The antibody Fv in this story covered a patch of strands and loops on a glycosyltransferase from Segatella copri. That surface mixes exposed aromatic side chains with acidic and basic ones and stretches of open backbone. Every structure and binding effect described here came from computation, and none was measured.

The target sequence: MEKKKEEVTELTDYKWFCFNGEPFMMYVSHDNAEHATTDFFDMNYNRLPLRMKDPNSDNPPAKPKEFEEMREYAKVLSRHIPFLRVDFYVISHKVYFGELTFFHNAGFCKVKPDKWNIKLGKLVKL

The starting Fv: VH: EVQLQQSGPELVKPGASVKISCKASGYTSDNFKMNWVKQSHGKNLEWIGLIRFLIGFARYNQKFKGKATLTVDKSSRTAYMELLSLTSEDSAVYYCARPSNLLTYLSVWGAGTTVTVSS VL: DIQMTQTTSSLSASLGDRVTISCRASQDIMGQLHWYQQKPDGTVNLLIFYASTLQSGVPSRFSGSGSGTDYSLTISNLEQEDIATYFCQQKLDRVTTFGGGTKLEIK

Here is the predicted structure of the unmutated complex.
């Protein structure tokens, strides 16, 4: 007899764009079986006017209680790294590392409007 | 050292379902993503999806939604993929693969499970 | 979805040769490009990650290069054990995709 594990059907990822120990922005990706949304925030949790492939949410997520905890982890992990994306997720108020993405050039995922691509590119210092 | 042991070959009839397994060992944290990859006729690799082993959340390539179902059993350290409503187009080798760390590249691969759908 | 194209599906070369395998992305993937080797018995190994970094245990005769949309894998001093099919993979978005593969044979 096979026992079924409880399934998580929705997940919110917190993806932090960091430049040499300085988190600059974070985007929140909410994913379920049918679609995903993304929303971008500055370090004061103000929603930024930009998007990627996925649409912005009509009801953007509230600031997680763990925001400052994640920010501190992202600062430490990105020290001495020109451009690092640090991914987290939160289950039962506990922060988990999702993955780390190293970017070795100024390019990254295209966002709209294009001025943001230029702005982010200028943050990379060698 | 992380290792992935996949279940043996499957010979199945059209219209049936099959569930194949991938047992993981040699790691200390369940916080990883198990990926599944289809290889047709020894050629094309297609990403089916992944499941976050710790929490059982699956993400699918749109092409495989409704065809594949990914699940995990943490107590047995095993990931599963079920293929539904099999046709000859589902005959392939199926791999599980994962990173050995928190990075994105697939450093650890299973040996593959051959699924043959015969009339 | 980001398409990955390996225009050469099959390649024949002699032992000791230097071969280059190309991979092109449909958009800039910012070096998020990985190379895998599949041996004739089906065994799949990671060779190179982030376009140019060798995985531990991979011989130094393998190298990777490229940026933006254009990437390549180079094998110098080809050996018998290098008979395999080589796949590139992008992991920039939530949906990862593979190139069609390049089968390398010794003539």
């Amino acid at each position: 007899m096979e026992k079924k594990k409880e399934e998580v059907t929705e997940l919110t990822d917190y993806k932090w764009f960091c430049f040499n120990g300085e988190p600059f922005m974070m985007y929140v990706s909410h994913d379920n079986a049918e679609h995903a949304t993304t929303d971008f925030f500055d370090m004061n949790y103000n929603r930024l006017p930009l998007r990627m492939k996925d649409p912005n949410s009509d009801n953007p997520p509230a600031k997680p209680k763990e925001f400052e905890e994640m920010r501190e982890y992202a600062k430490v992990l990105s020290r001495h790294i020109p451009f690092l994306r640090v991914d987290f997720y939160v289950i039962s108020h506990k922060v988990y590392f999702g993955e780390l993405t190293f970017f070795h050039n100024a390019g990254f995922c295209k966002v709209k409007p294009d001025k943001w691509n230029i702005k982010l590119g200028k943050l990379v210092k060698l | 050292e992380v290792q992935l042991q996949q279940s043996g070959p499957e010979l199945v009839k059209p219209g049936a379902s099959v569930k194949i397994s991938c047992k993981a060992s040699g790691y200390t944290s369940d916080n990883f993503k198990m990926n599944w990859v289809k290889q047709s006729h020894g050629k094309n690799l297609e990403w089916i999806g992944l499941i976050r082993f710790l929490i059982g959340f699956a993400r699918y390539n749109q092409k495989f939604k409704g065809k594949a179902t990914l699940t995990v059993d943490k107590s047995s350290r095993t990931a599963y993929m079920e293929l539904l409503s099999l046709t000859s187009e589902d005959s392939a080798v199926y791999y599980c693969a994962r990173p050995s760390n928190l990075l994105t590249y697939l450093s650890v691969w299973g040996a593959g499970t051959t699924v043959t759908v015969s009339s | 979805d980001i398409q990955m194209t390996q225009t050469t599906s099959s390649l024949s070369a002699s032992l000791g040769d230097r071969v280059t395998i190309s991979c092109r992305a449909s958009q800039d993937i910012m070096g998020q490009l990985h190379w895998y080797q599949q041996k004739p018995d089906g065994t799949v190994n990671l060779l190179i990650f982030y376009a140019s970094t060798l995985q531990s245990g991979v011989p130094s005769r393998f190298s990777g290069s490229g940026s933006g949309t254009d990437y390549s894998l180079t094998i110098s001093n080809l050996e018998q054990e290098d008979i395999a099919t080589y796949f590139c993979q992008q992991k920039l978005d939530r949906v990862t995709t593979f190139g069609g593969g390049t089968k390398l044979e010794i003539k």

Binder residues are marked HC or LC for the heavy or light chain, and unmarked residues belong to the target. Numbering runs sequentially along each chain, without an antibody numbering scheme. Each design was built on, and compared with, the best one so far, called the working design.

The first design was HC F57L + LC R94K. HC F57, in CDR-H2, lay across V8 through L11 and D31, while LC R94, in CDR-L3, touched A36 and formed a salt bridge with D54. The model suggested this mutant should bind about as well as the start, which stayed the working design. The leucine kept T9 and L11, and the lysine lost the bridge, so neither the full ring nor that charge pair seemed essential.

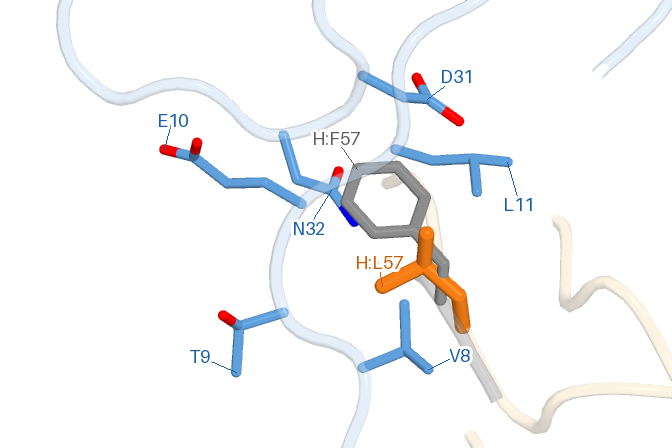
HC F57L beside target V8 through L11, D31 and N32, with the old side chain gray, the new one orange and target residues blue. These views use one predicted model apiece and draw its polar contacts as dashes; the description keeps to bonds found in a majority of the models.

LC M30Q + LC Q32M swapped side chains within CDR-L1, where the methionine rested on G107, F108 and C109 and the glutamine grazed T101 through F103. This form was predicted to grip just as tightly and was not kept. LC Q30 added hydrogen bonds to the F108 and C109 backbone, and LC M32 met F103. The new bonds may only have repaid the cost of displacing water.

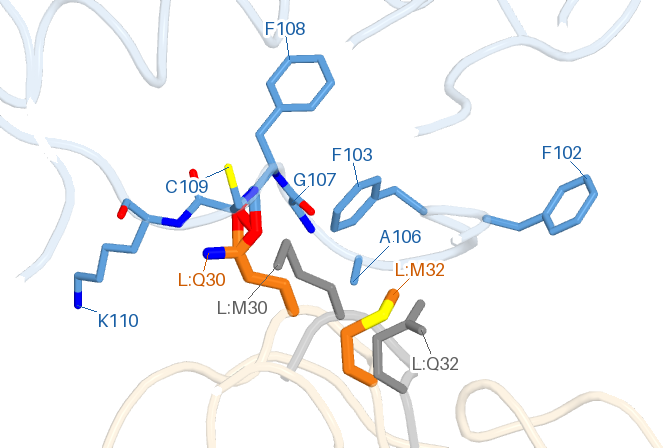
LC M30Q + LC Q32M with target F102, F103 and A106 through K110.

In HC T104N + LC Q32L + LC L92Y, the CDR-H3 threonine had leaned on E99, the glutamine had skimmed T101 through F103, and the leucine had no lasting partner. Predicted affinity was neither gained nor lost, and the working design stood. HC N104 hydrogen-bonded to E99, LC L32 touched T101 and LC Y92 brushed K110, apparently all modest additions.

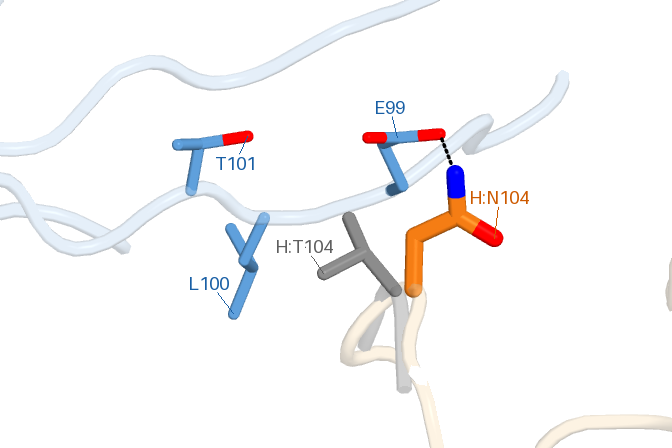
HC T104N with target E99, L100 and T101.

HC I55V + LC Y50E altered an isoleucine nestled against V8, L11 and Y89 and a CDR-L2 tyrosine lying on F102. By the prediction, this binder might well bind more avidly, and it became the working design. The valine kept Y89, while the glutamate lay against H104 and hydrogen-bonded to it. LC Q32 reached T101, and LC M30 left G107 through C109. A carboxylate suits a histidine's hydrogen-bond donor, a plausible source of the gain, though neither change was tested alone.

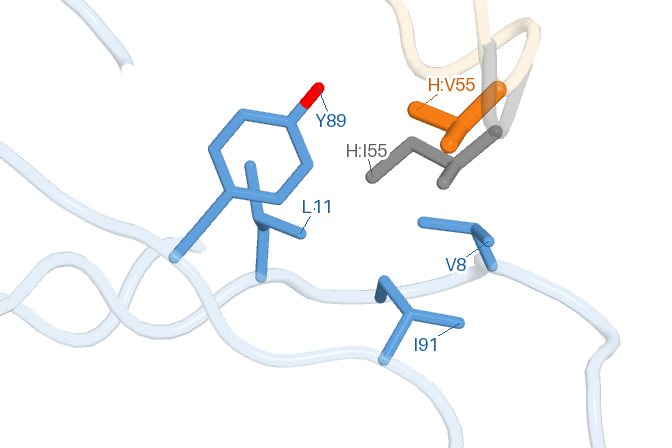
HC I55V with target V8, L11, Y89 and I91.

HC V55N + HC T104L + LC L92N replaced the residues touching Y89, touching E99 and grazing R85 and F103, respectively. Computed affinity went down, and the changes were dropped. The Fv sat in a different pose, with HC N55 bonding to the T9 backbone, HC L104 without a partner and LC N92 barely reaching K53. Losing the nonpolar contact with Y89 may have contributed.

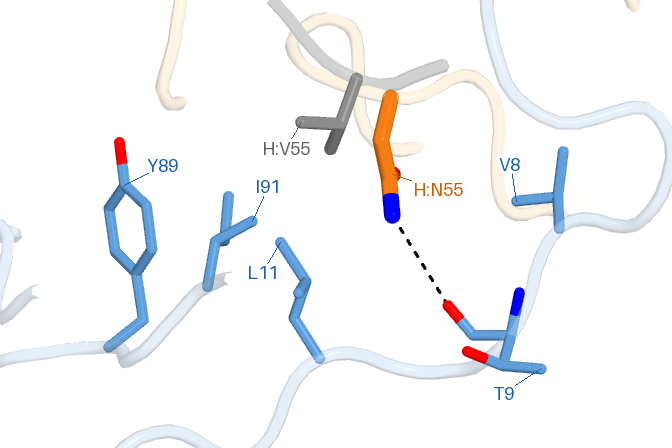
HC V55N with target V8, T9, L11, Y89 and I91.

HC L103Y + LC M30Y put rings in place of a leucine on F102 and a methionine now on F103 and L120. The mutant was expected to bind less avidly and was set aside. HC Y103 touched L100 and F102, and LC Y30 touched F108 and C109, but the pose shifted. HC R59 lost its salt bridge to D13 and LC E50 its packing on H104, suggesting that the extra bulk was accommodated at the expense of other contacts.

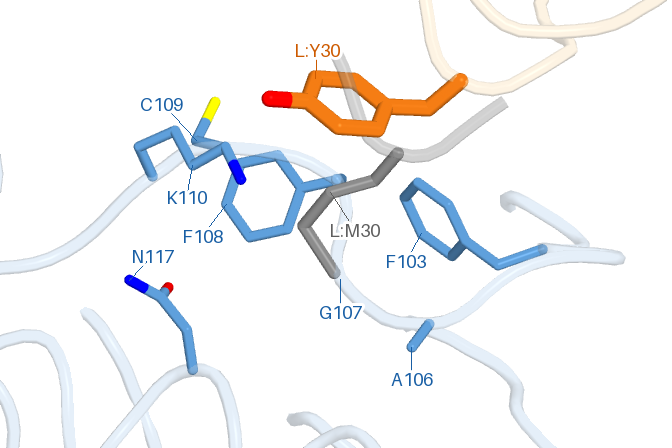
LC M30Y with target F103, A106 through K110 and N117.

HC K33R + LC E50L changed the CDR-H1 lysine paired with E99 and the glutamate bonded to H104. This form gripped less tightly in the model, so the working design remained. The arginine still bridged to E99, but the leucine only brushed F102, and the shifted pose cost HC R59 its bridge to D13. Leucine cannot supply the hydrogen bond to H104, though arginine's larger head could share the blame.

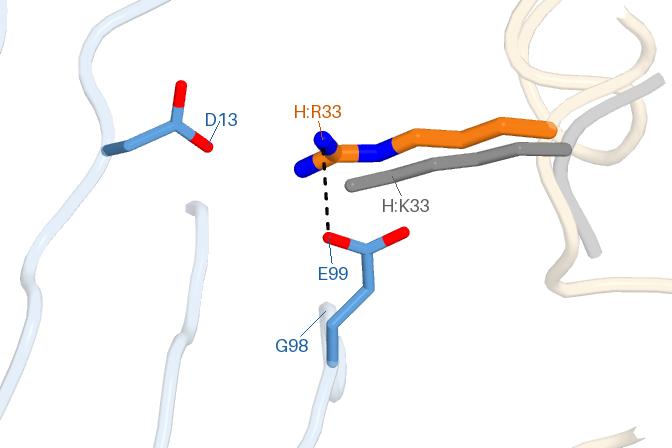
HC K33R with target D13, G98 and E99.

HC R59Y + HC L103P replaced an arginine bridging to D13 and D31 and the leucine on F102. As a result, predicted affinity fell sharply, and the pair was discarded. The model could not place the Fv reliably, leaving no contacts to interpret. Removing a charge from an acidic patch could have hurt, as could proline's constraint right beside HC L102, whose backbone bonded to L100.

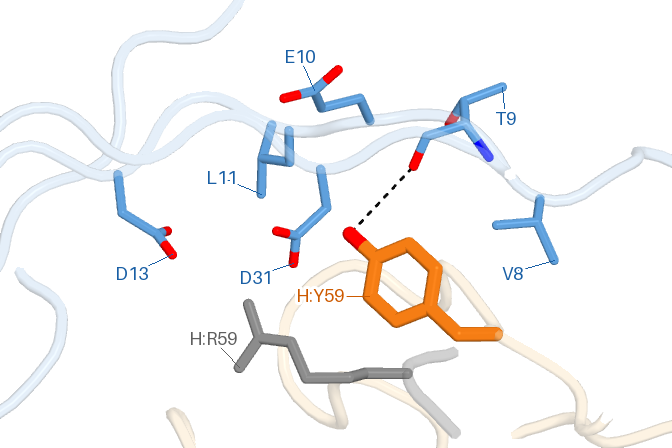
HC R59Y with target V8 through L11, D13 and D31.

In HC T104P + LC R94D, the threonine had rested on E99 and the arginine had formed salt bridges with D31 and D54. The binder was predicted to bind more avidly and took over as the working design. Proline kept the E99 contact and may have stiffened CDR-H3. The aspartate landed near D13 and E99, where repulsion would be expected, so its own contacts did not explain the gain. Its neighbor LC D93 did find a salt bridge with R85, albeit close to D87, and HC R52 picked up Y89.

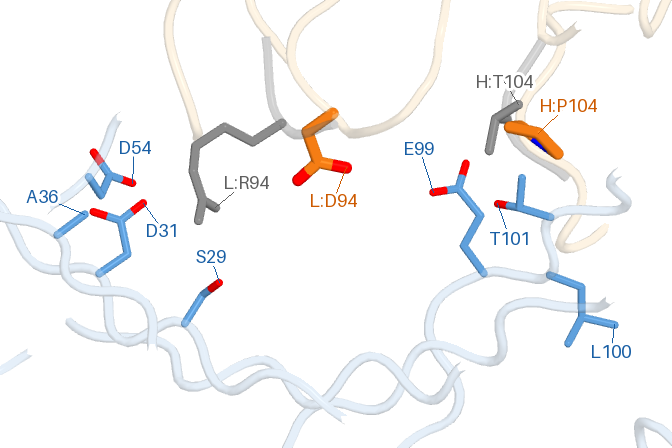
LC R94D + HC T104P with target S29, D31, A36, D54 and E99 through T101.

LC M30F + LC T96P changed a methionine lying on F103 and a CDR-L3 threonine with no regular contact. Modelled affinity dropped, and neither change was kept. The phenylalanine lay on G107 through C109, and the proline found no partner. LC L92 lost a backbone bond to R85 and LC D93 a salt bridge to K15, so either the ring or the proline may have unsettled CDR-L3.

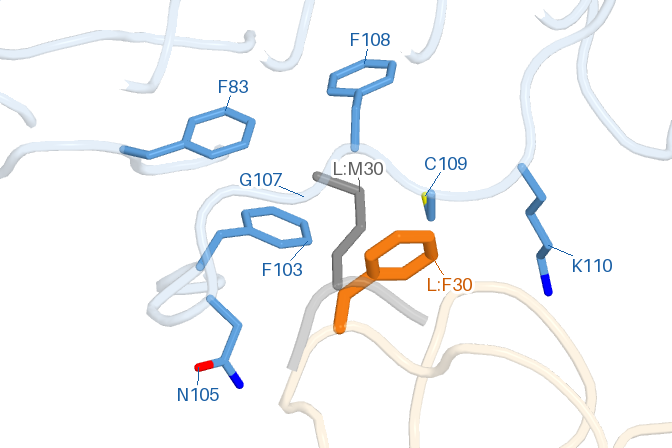
LC M30F with target F83, F103, N105 and G107 through K110.

HC V55Y + HC F57W enlarged the valine on Y89 and I91 and the phenylalanine spanning V8 through L11 and D31. By the model, this mutant should bind far less avidly, and it went no further. The tyrosine added Y96, but the tryptophan only grazed K5, L11 and D31, and HC R52 came off L11. Such large rings so close together probably crowded this corner.

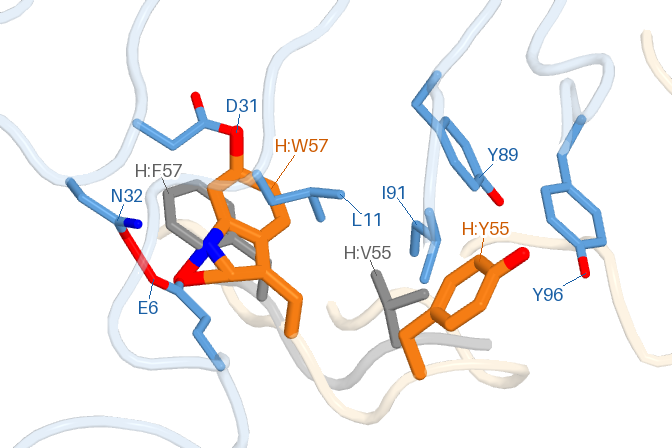
HC V55Y + HC F57W with target E6, L11, D31, N32, Y89, I91 and Y96.

HC F57H + HC L102M revisited that phenylalanine and changed the CDR-H3 leucine whose backbone bonded to L100. The predicted grip was about as tight as before, leaving the working design in place. Histidine held T9 and L11, as leucine had earlier. Methionine touched F97 and G98 and kept the backbone bond, which needs no particular side chain.

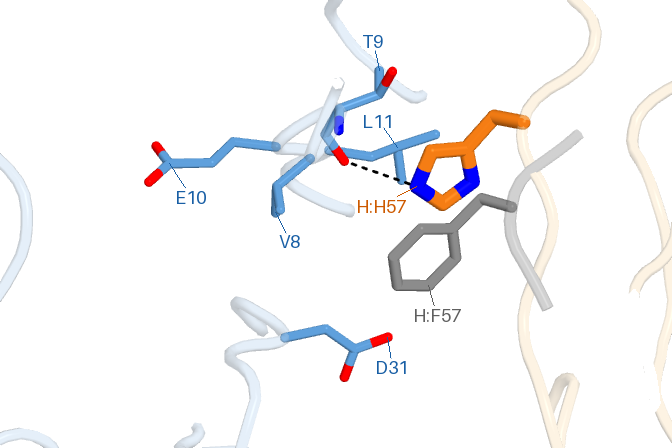
HC F57H with target V8 through L11 and D31.

HC S29F + HC F32Y + HC R52Y combined CDR-H1 positions lacking steady contacts with an arginine that lay on L11 and Y89 and bridged to D13. Predicted affinity was gained, making this the working design. HC Y52 kept the packing and hydrogen-bonded to D13, while HC R59 gained a bond to the L11 backbone and LC D94 paired with K15. A ring tipped with a hydroxyl seems suited to this partly greasy, partly acidic spot. HC F29 and HC Y32 stayed off the target, though they might have helped by shaping their loop.

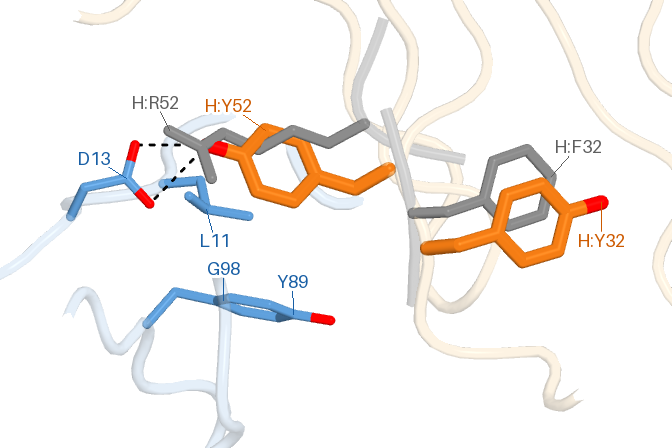
HC R52Y + HC F32Y with target L11, D13, Y89 and G98.

HC K33R + LC Q32N changed the lysine paired with E99 and a glutamine that now lay on T101 and F103 and bonded to the F102 backbone. The model suggested the binder might well bind less avidly, so both were dropped. This time the arginine gave up E99 for the G98 backbone, and the shorter asparagine kept its bond but lost the packing. Either loss could account for the decline.

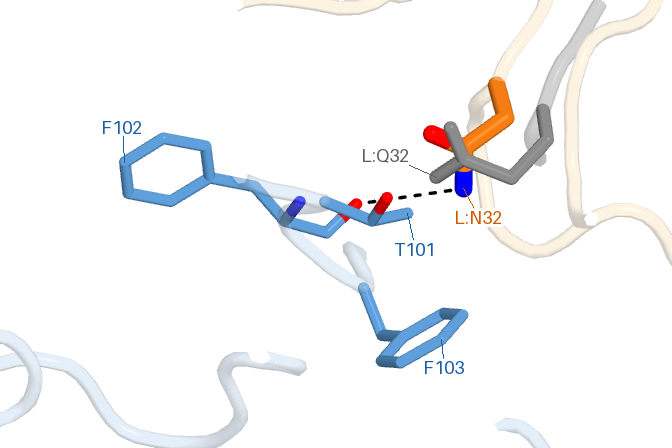
LC Q32N with target T101, F102 and F103.

LC M30Y + LC D93Q replaced a methionine among F83, F103, F108 and C109 and an aspartate bound to K15 and Y27. Computed affinity fell, and the working design held. The tyrosine left F83 but added G107 and a bond to the F108 backbone. Neutral glutamine kept Y27 but lost the K15 bridge, and HC Y52 and HC R59 both released D13. These polar losses probably outweighed what the ring added.

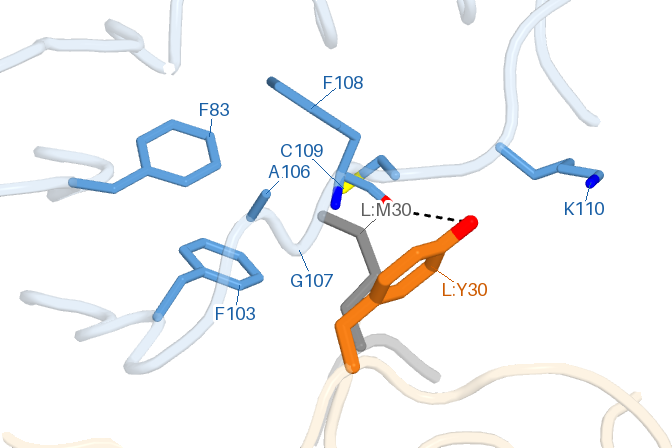
LC M30Y with target F83, F103 and A106 through K110.

The best design overall therefore carried HC S29F + HC F32Y + HC R52Y + HC I55V + HC T104P + LC Y50E + LC R94D. It was predicted to bind far better than the start, with a confidently modelled interface.

Its sequence: VH: EVQLQQSGPELVKPGASVKISCKASGYTFDNYKMNWVKQSHGKNLEWIGLIYFLVGFARYNQKFKGKATLTVDKSSRTAYMELLSLTSEDSAVYYCARPSNLLPYLSVWGAGTTVTVSS VL: DIQMTQTTSSLSASLGDRVTISCRASQDIMGQLHWYQQKPDGTVNLLIFEASTLQSGVPSRFSGSGSGTDYSLTISNLEQEDIATYFCQQKLDDVTTFGGGTKLEIK

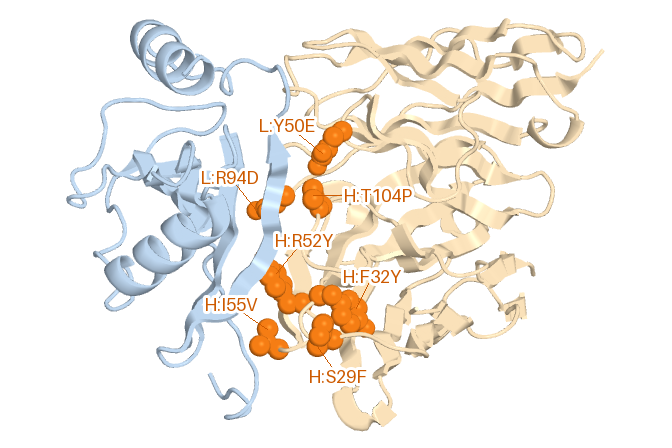
The whole final complex, with the target pale blue, the binder pale orange and side chains that differ from the start as orange spheres.

For this target, the predictions favor compact nonpolar packing alongside well-placed polar groups, with the caveat that every change was tested in company. On the heavy chain, that means tyrosine at HC 52 for L11, Y89 and D13, valine at HC 55 for Y89 and I91, lysine at HC 33 for E99 and arginine at HC 59 for D13. HC 57 can cover T9 and L11 with phenylalanine, leucine or histidine. In CDR-H3, the favored arrangement keeps the HC 102 backbone bond to L100, leucine at HC 103 on F102 and proline at HC 104 against E99.

On the light chain, the predictions favor glutamate at LC 50 for H104, aspartates at LC 93 and LC 94 near K15, glutamine at LC 32 along T101 through F103, and a slender, flexible side chain at LC 30. They argue against aromatics at LC 30, arginine at HC 33, large rings together at HC 55 and HC 57, and replacing HC R59 and HC L103 at once. An extra local contact is a poor bargain here if it disturbs the rest of the interface.